Shaping a nanobody against TonB from Parvularcula

The nanobody covers a surface of Parvularcula protein TonB made mostly of beta strands. Small hydrophobic side chains lie there among serines and threonines, with exposed backbone groups and a few charges nearby.

TonB sequence: MISTKKSARASIPAALAAVFLGSVGSSFAMAQEPALVKAVPPEYPRAAERRDLEGEVIVSIVVGDDGSVSSATVVSATPPGIFDTAATRAVQRWKFEPGKPATLTKKIQFKLTG

Starting nanobody: QVQLQESGGGLVQPGGSLRLSCAASGFTSDIYLMGWFRQAPGKEREFVAASITSDGSTNYADSVKGRFTISTDNAKNTVYLQMNSLNSGDTAVYYCAALPESRSDQLIGDDGFYWGQGTQVTVSS

Numbering runs sequentially along each chain rather than by an antibody scheme. Target residues are labelled TonB, and all others belong to the binder. At the start, framework Phe47 and CDR2 cover the strand around TonB Val75, while CDR3 reaches TonB Ile58, Thr105 and Lys107.

All structures and rankings come from computed predictions of the interface, with nothing measured. Each candidate is made from, and compared with, the best design so far, called the parent.

1. Q: In CDR3, Gln106 has no steady contact and Asp110 grazes TonB Thr103, Leu104 and Thr105. What does p.Gln106Trp + p.Asp110Tyr do? A: The candidate ranks far lower. It has no reliable pose, so new contacts cannot be read, but two large rings may be hard to accommodate in this loop.

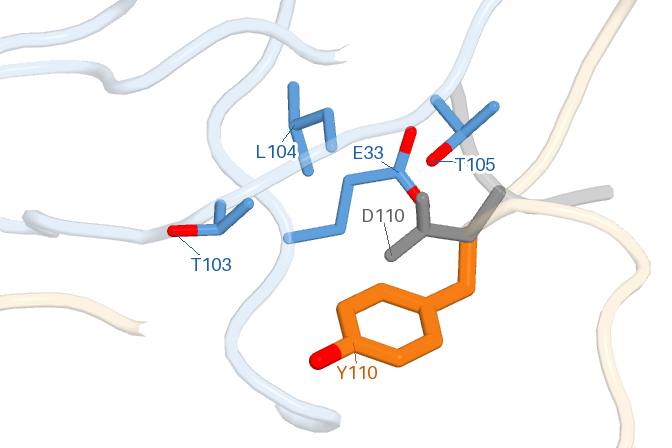
The edit p.Asp110Tyr near TonB Thr103, Leu104 and Thr105, with the old side chain gray, the new one orange and target residues blue. Only one of the repeated predictions is pictured each time, with dashes for its possible hydrogen bonds; only those that persist from model to model count as bonds in the text.

2. Q: Leu107 rests on TonB Ile58, and its CDR3 neighbour Ile108 brushes TonB Glu33, Thr105 and Lys106. How does p.Leu107Ala + p.Ile108Leu fare? A: It ranks far lower and cannot be placed with confidence. Alanine may be too short to supply leucine's hydrophobic contact.

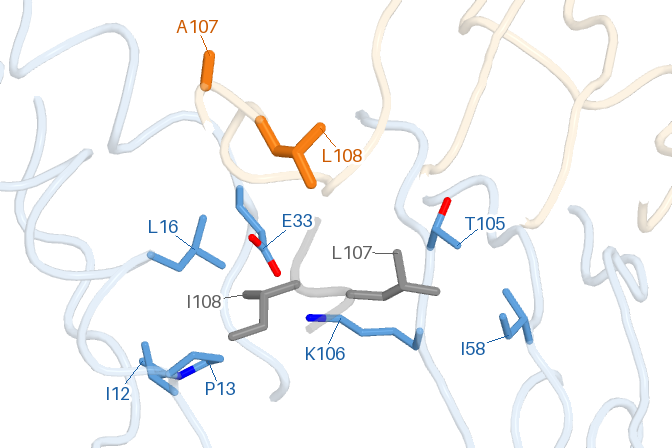
The edits p.Leu107Ala + p.Ile108Leu laid onto the parent's pose, near TonB Glu33, Ile58, Thr105 and Lys106.

3. Q: Neither Asp30 in CDR1 nor Gln106 touches the target steadily. What follows from p.Asp30Ser + p.Gln106Glu? A: A much lower rank follows, with an uncertain pose. The parent's contacts do not explain this.

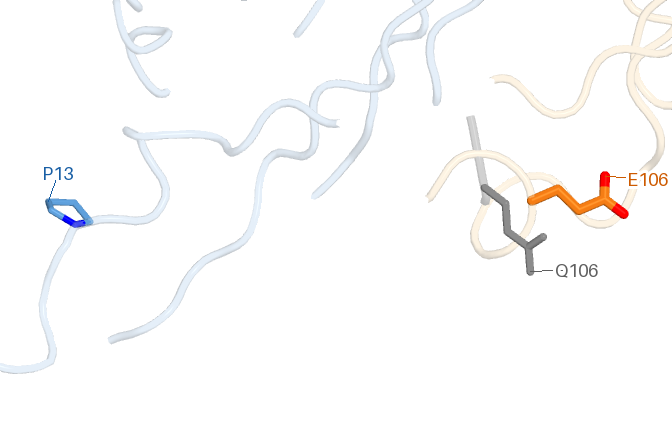
The edit p.Gln106Glu with TonB Pro13.

4. Q: Leu33 in CDR1 grazes TonB Val75, and the backbone of Ser104 in CDR3 hydrogen-bonds to TonB Lys107. Where does p.Leu33Thr + p.Ser104Asp land? A: It ranks far below the parent, without a dependable pose. Another acid beside Asp105 might be repelled by TonB Glu56, and polar threonine may suit a valine neighbour poorly.

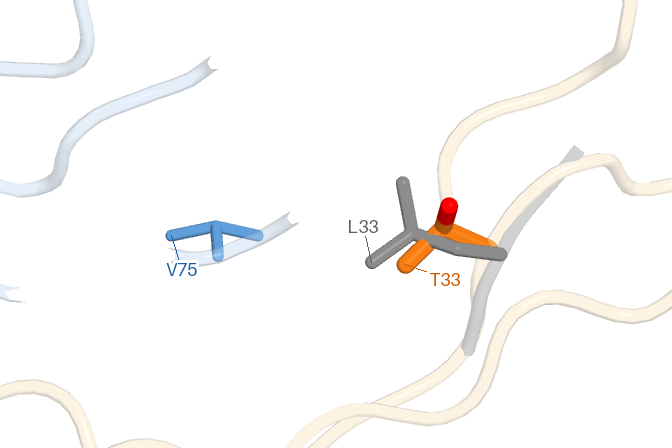
The edit p.Leu33Thr laid onto the parent's pose, beside TonB Val75.

5. Q: What about p.Gln106Phe + p.Leu107Val, which changes the unengaged glutamine and the leucine lying on TonB Ile58? A: This pair ranks far lower, and its placement is unresolved. As with alanine, a shorter side chain at 107 may lack reach, though the phenylalanine could also be responsible.

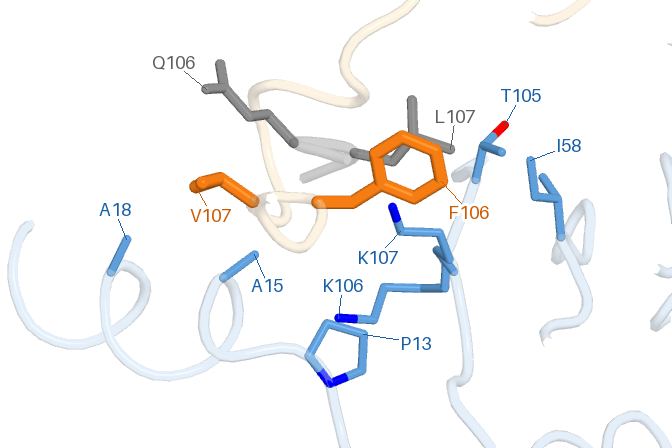
The edits p.Gln106Phe + p.Leu107Val near TonB Ile58, Thr105, Lys106 and Lys107.

6. Q: Tyr32 in CDR1 lightly touches TonB Ile58, Ser76 and Thr78, while Asp110 skims TonB Thr103 to Thr105. What does p.Tyr32His + p.Asp110Asn bring? A: The candidate ranks higher and becomes the parent. The pose shifts, His32 grazes TonB Ile58 and Ser76, and Asn110 hydrogen-bonds to the backbone of TonB Thr103. An amide can donate a hydrogen bond where a charged aspartate cannot, which plausibly helps, although neither edit is tested alone.

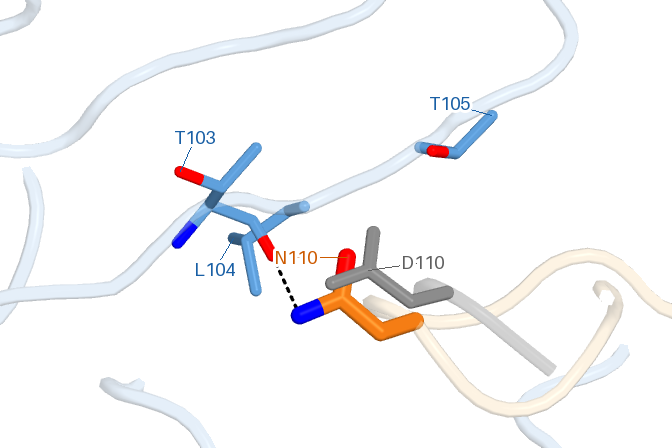
The edit p.Asp110Asn beside TonB Thr103, Leu104 and Thr105.

7. Q: In CDR3, Asp105 forms a salt bridge with TonB Lys107, and Phe113 leans on TonB Thr105. How does p.Asp105Ser + p.Phe113Asn compare? A: It ranks much lower, and no trustworthy pose emerges. Removing a complementary charge and a broad aromatic face together probably leaves the loop too little support.

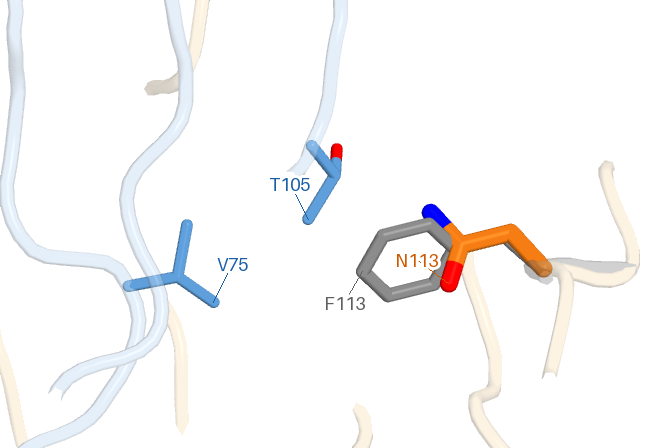
The edit p.Phe113Asn laid onto the parent's pose, with TonB Val75 and Thr105.

8. Q: Ile52 in CDR2 sits against TonB Ser76, and Ile108 brushes several residues, including TonB Glu33, Thr105 and Lys106. What happens with p.Ile52Lys + p.Ile108Lys? A: It ranks far higher, and both edits carry forward. Lys52 hydrogen-bonds to TonB Thr78 and the backbone of TonB Ala77, while Lys108 makes only glancing contacts. Leu33 moves from TonB Val75 to TonB Ser76, and Asn110 adds a hydrogen bond to TonB Thr105. The contacts suggest that a long donor at 52 suits this polar stretch, but Lys108 may contribute near the acidic TonB Glu33.

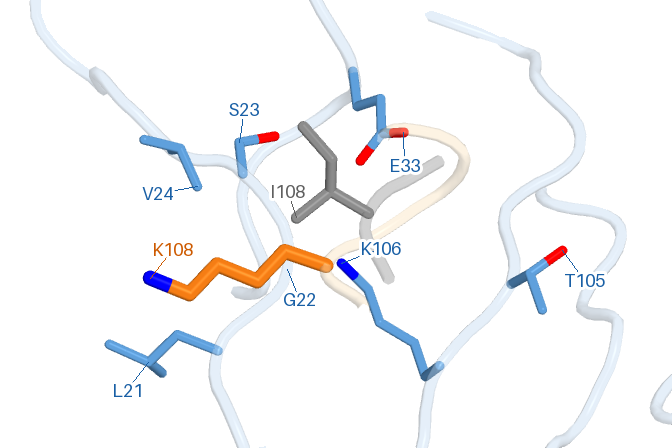
The edit p.Ile108Lys near TonB Gly22, Ser23, Glu33, Thr105 and Lys106.

9. Q: Gly109 in CDR3 pairs backbone to backbone with TonB Thr105, and Asn110 hydrogen-bonds to TonB Thr103 and Thr105. What comes of p.Gly109Leu + p.Asn110Asp? A: The result ranks far lower. Those bonds disappear, Leu109 finds no steady partner, and Leu107 leaves TonB Ile58. Asp110 lies close to TonB Glu33, so repulsion may add to the cost.

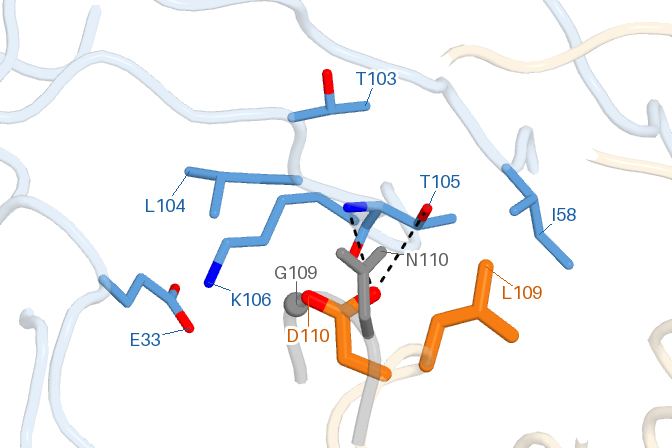
The edits p.Gly109Leu + p.Asn110Asp with TonB Glu33, Ile58, Thr103 and Thr105.

10. Q: Ser104 and Gly109 use their backbones to bond to TonB Lys107 and Thr105, respectively. How does p.Ser104Met + p.Gly109Tyr rank? A: It is about level, and the parent stays. Met104 keeps the backbone bond and rests on TonB Ile58, Tyr109 only brushes TonB Glu33 and Lys106, and Leu33 returns from TonB Ser76 to TonB Val75. New packing may offset the bond lost at 109.

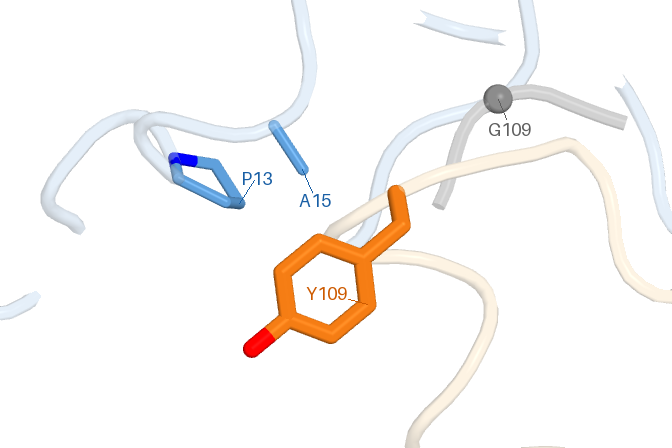
The edit p.Gly109Tyr with TonB Pro13 and Ala15, the parent laid onto the new pose.

11. Q: Leu33 lies against TonB Ser76, and Leu99 in CDR3 just reaches TonB Ile58. What is the effect of p.Leu33Pro + p.Leu99Ala? A: The candidate ranks far lower and lacks a reliable pose. Proline restricts the backbone and alanine removes bulk, so either might disturb the loops.

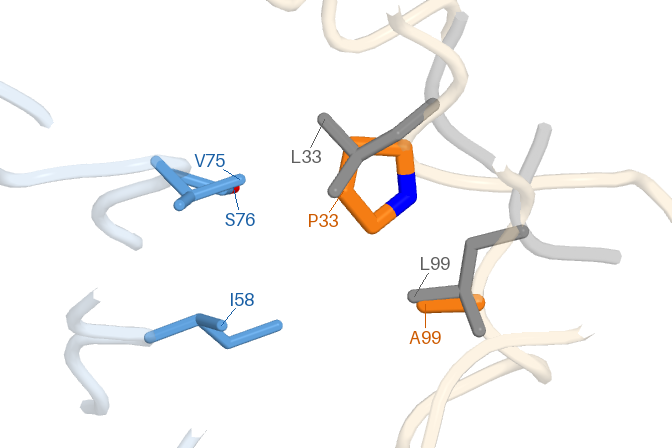
The edits p.Leu33Pro + p.Leu99Ala near TonB Ile58, Val75 and Ser76.

12. Q: With Leu99 grazing TonB Ile58 and Gly109 bonded to TonB Thr105, what does p.Leu99Phe + p.Gly109Gln do? A: It ranks much lower. Phe99 settles on TonB Ile58, but Leu107 loses that contact and Asp105 loses its salt bridge. Gln109 gives up the backbone bond and merely brushes TonB Ser23. One new contact apparently cannot pay for the disruption along CDR3.

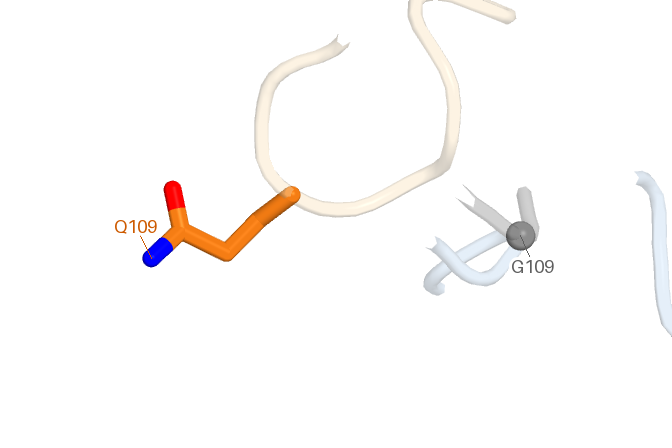
The edit p.Gly109Gln, with the parent laid onto the new pose.

13. Q: Leu33 meets TonB Ser76, and Gly109 pairs with TonB Thr105. How does the combination p.Leu33Pro + p.Gly109Gln fare? A: Its rank is far lower. Pro33 retains the contact in a shifted pose, while the binder's Gln109 loses its bond and only grazes TonB Gln109. Altered loop geometry is a possible cause, but neither edit is isolated.

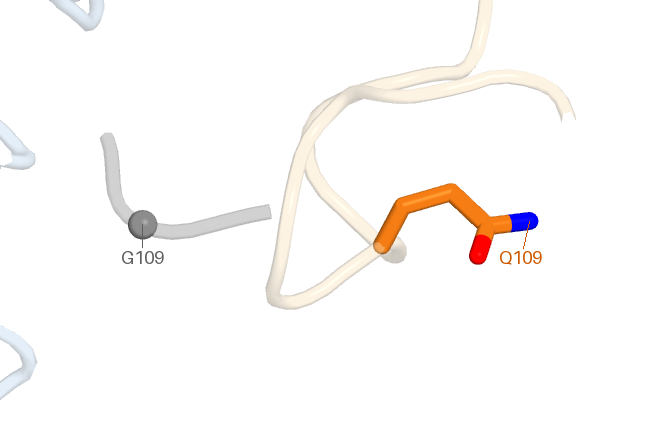
The edit p.Gly109Gln, with the parent superimposed on this candidate's pose.

14. Q: Given Leu33 against TonB Ser76 and the Ser104 backbone bonded to TonB Lys107, where does p.Leu33Val + p.Ser104Val stand? A: It ranks higher and is the new parent. Val33 touches both TonB Val75 and Ser76, while Val104 loses the backbone bond and skims TonB Glu56, Ile58 and Lys107. TonB Ser76 also gains a hydrogen bond from His32 and packing from Lys52. A compact hydrophobic residue at 33 may let CDR1 and CDR2 sit closer, though Val104 could share the credit.

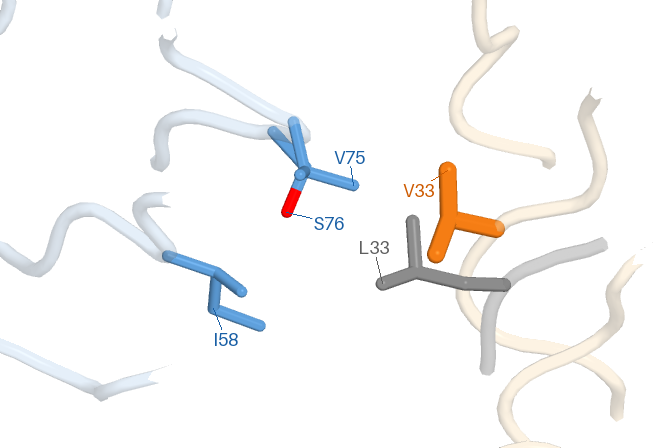
The edit p.Leu33Val beside TonB Ile58, Val75 and Ser76.

15. Q: His32 hydrogen-bonds to TonB Ser76, while Asn59 in CDR2 covers TonB Val74 and Val75 and bonds to the latter's backbone. What follows from p.His32Asn + p.Asn59Lys? A: The pair ranks far lower. Lys59 keeps the packing and forms a salt bridge with TonB Asp84, but both hydrogen bonds go and Asn32 has no steady contact. Val33 also stops packing against TonB Val75, and Lys52 against TonB Ser76. Close fit along this strand seems to outweigh an added charge pair.

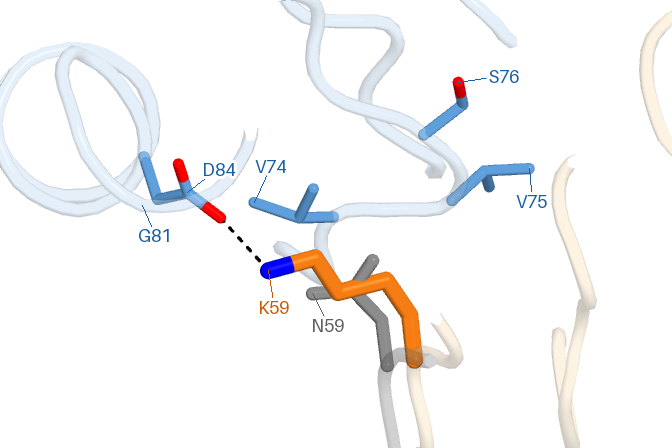
The edit p.Asn59Lys near TonB Val74, Val75 and Asp84.

16. Q: Leu107 now spans TonB Ile58 and Thr105, while Asp111 in CDR3 has no steady partner. What does p.Leu107His + p.Asp111Glu yield? A: It ranks lower. His107 only brushes TonB Lys106 and Lys107, and Glu111 stays unengaged. Val104 gains a backbone bond to TonB Lys107, but Lys52 loses its packing against TonB Ser76. A polar ring is probably a poor substitute for leucine here.

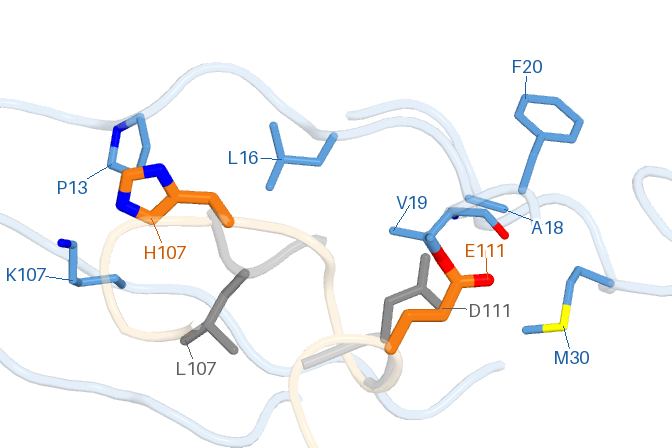
The edits p.Leu107His + p.Asp111Glu with TonB Leu16, Phe20, Met30 and Lys107, the parent laid onto the new pose.

17. Q: Val104 skims TonB Glu56, Ile58 and Lys107, and Gly109 pairs with TonB Thr105. How does p.Val104Thr + p.Gly109Ser compare? A: The rank is essentially unchanged, so the parent is kept. Thr104 rests on TonB Ile58, and Ser109 bonds to TonB Glu33 through both backbone and side chain. These contacts may roughly balance the lost strand pairing.

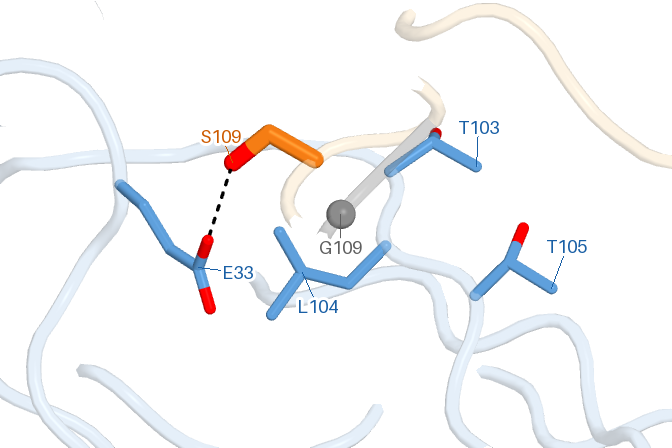
The edit p.Gly109Ser with TonB Glu33, Thr103, Leu104 and Thr105.

18. Q: Lys52 lies along TonB Ser76 and bonds to TonB Ala77 and Thr78, while Lys108 grazes TonB Glu33. What happens with p.Lys52Tyr + p.Lys108Arg? A: This candidate ranks far lower, with its pose in doubt. Arginine preserves the charge at 108, so the likelier cause is that rigid tyrosine cannot reproduce the bonds of Lys52.

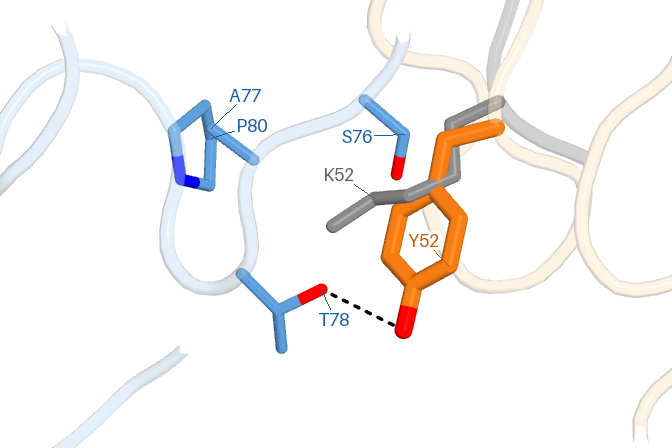
The edit p.Lys52Tyr beside TonB Ser76, Ala77, Thr78 and Pro80.

19. Q: His32 bonds to TonB Ser76, and Gly109 to the backbone of TonB Thr105. Where does p.His32Phe + p.Gly109Asn land? A: It ranks about the same and is not carried forward. Phe32 trades the hydrogen bond for contact with TonB Ile58, and Lys52 stops packing against TonB Ser76. Asn109 keeps the backbone pairing, bonds to TonB Glu33 and rests on TonB Leu104, while the Val104 backbone bonds to TonB Lys107. Gains and losses appear to cancel.

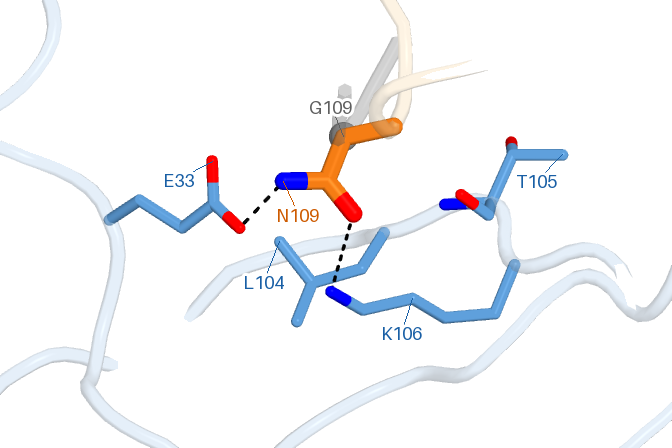
The edit p.Gly109Asn near TonB Glu33, Leu104, Thr105 and Lys106.

The best design overall is candidate 14, which carries p.Tyr32His + p.Leu33Val + p.Ile52Lys + p.Ser104Val + p.Ile108Lys + p.Asp110Asn. It ranks far higher than the start, and its interface is predicted with confidence.

Final nanobody: QVQLQESGGGLVQPGGSLRLSCAASGFTSDIHVMGWFRQAPGKEREFVAASKTSDGSTNYADSVKGRFTISTDNAKNTVYLQMNSLNSGDTAVYYCAALPESRVDQLKGNDGFYWGQGTQVTVSS

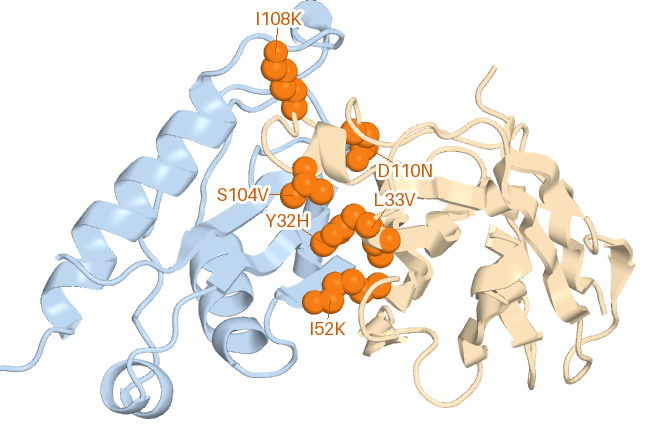
The whole final complex, with TonB pale blue, the nanobody pale orange and the side chains that differ from the start as orange spheres.

Along TonB Val74 to Thr78, the predictions favor close packing combined with hydrogen bonds. That means a compact hydrophobic residue like Val33, a long, flexible donor like Lys52 and a short amide like Asn59. His32 adds a bond, although phenylalanine is tolerated there in one pairing. The unedited framework also contributes: Phe47 covers TonB Ser60, Thr73 and Val75, Glu44 meets TonB Pro101 and Ala102, and the Arg45 backbone bonds to TonB Thr103.

In CDR3, the predictions favor an acid at 105 facing TonB Lys107, leucine at 107 across TonB Ile58 and Thr105, a neutral amide at 110 bonding to TonB Thr103 and Thr105, and an aromatic ring at 113 against TonB Thr105. Position 104 accepts several uncharged side chains. Gly109 supplies backbone pairing, yet candidates with serine, asparagine or tyrosine there hold level.

The predictions argue against shortening Leu107 or making it polar, removing Asp105 and Phe113 together, and placing an acid at 104 or 110. They also disfavor proline or threonine at 33, tyrosine at 52, lysine at 59, and leucine or glutamine at 109. Every candidate that changes Leu99 or Gln106 ranks far lower, despite how little those residues touch the target. Because all edits come in pairs, each preference at a single position remains an inference.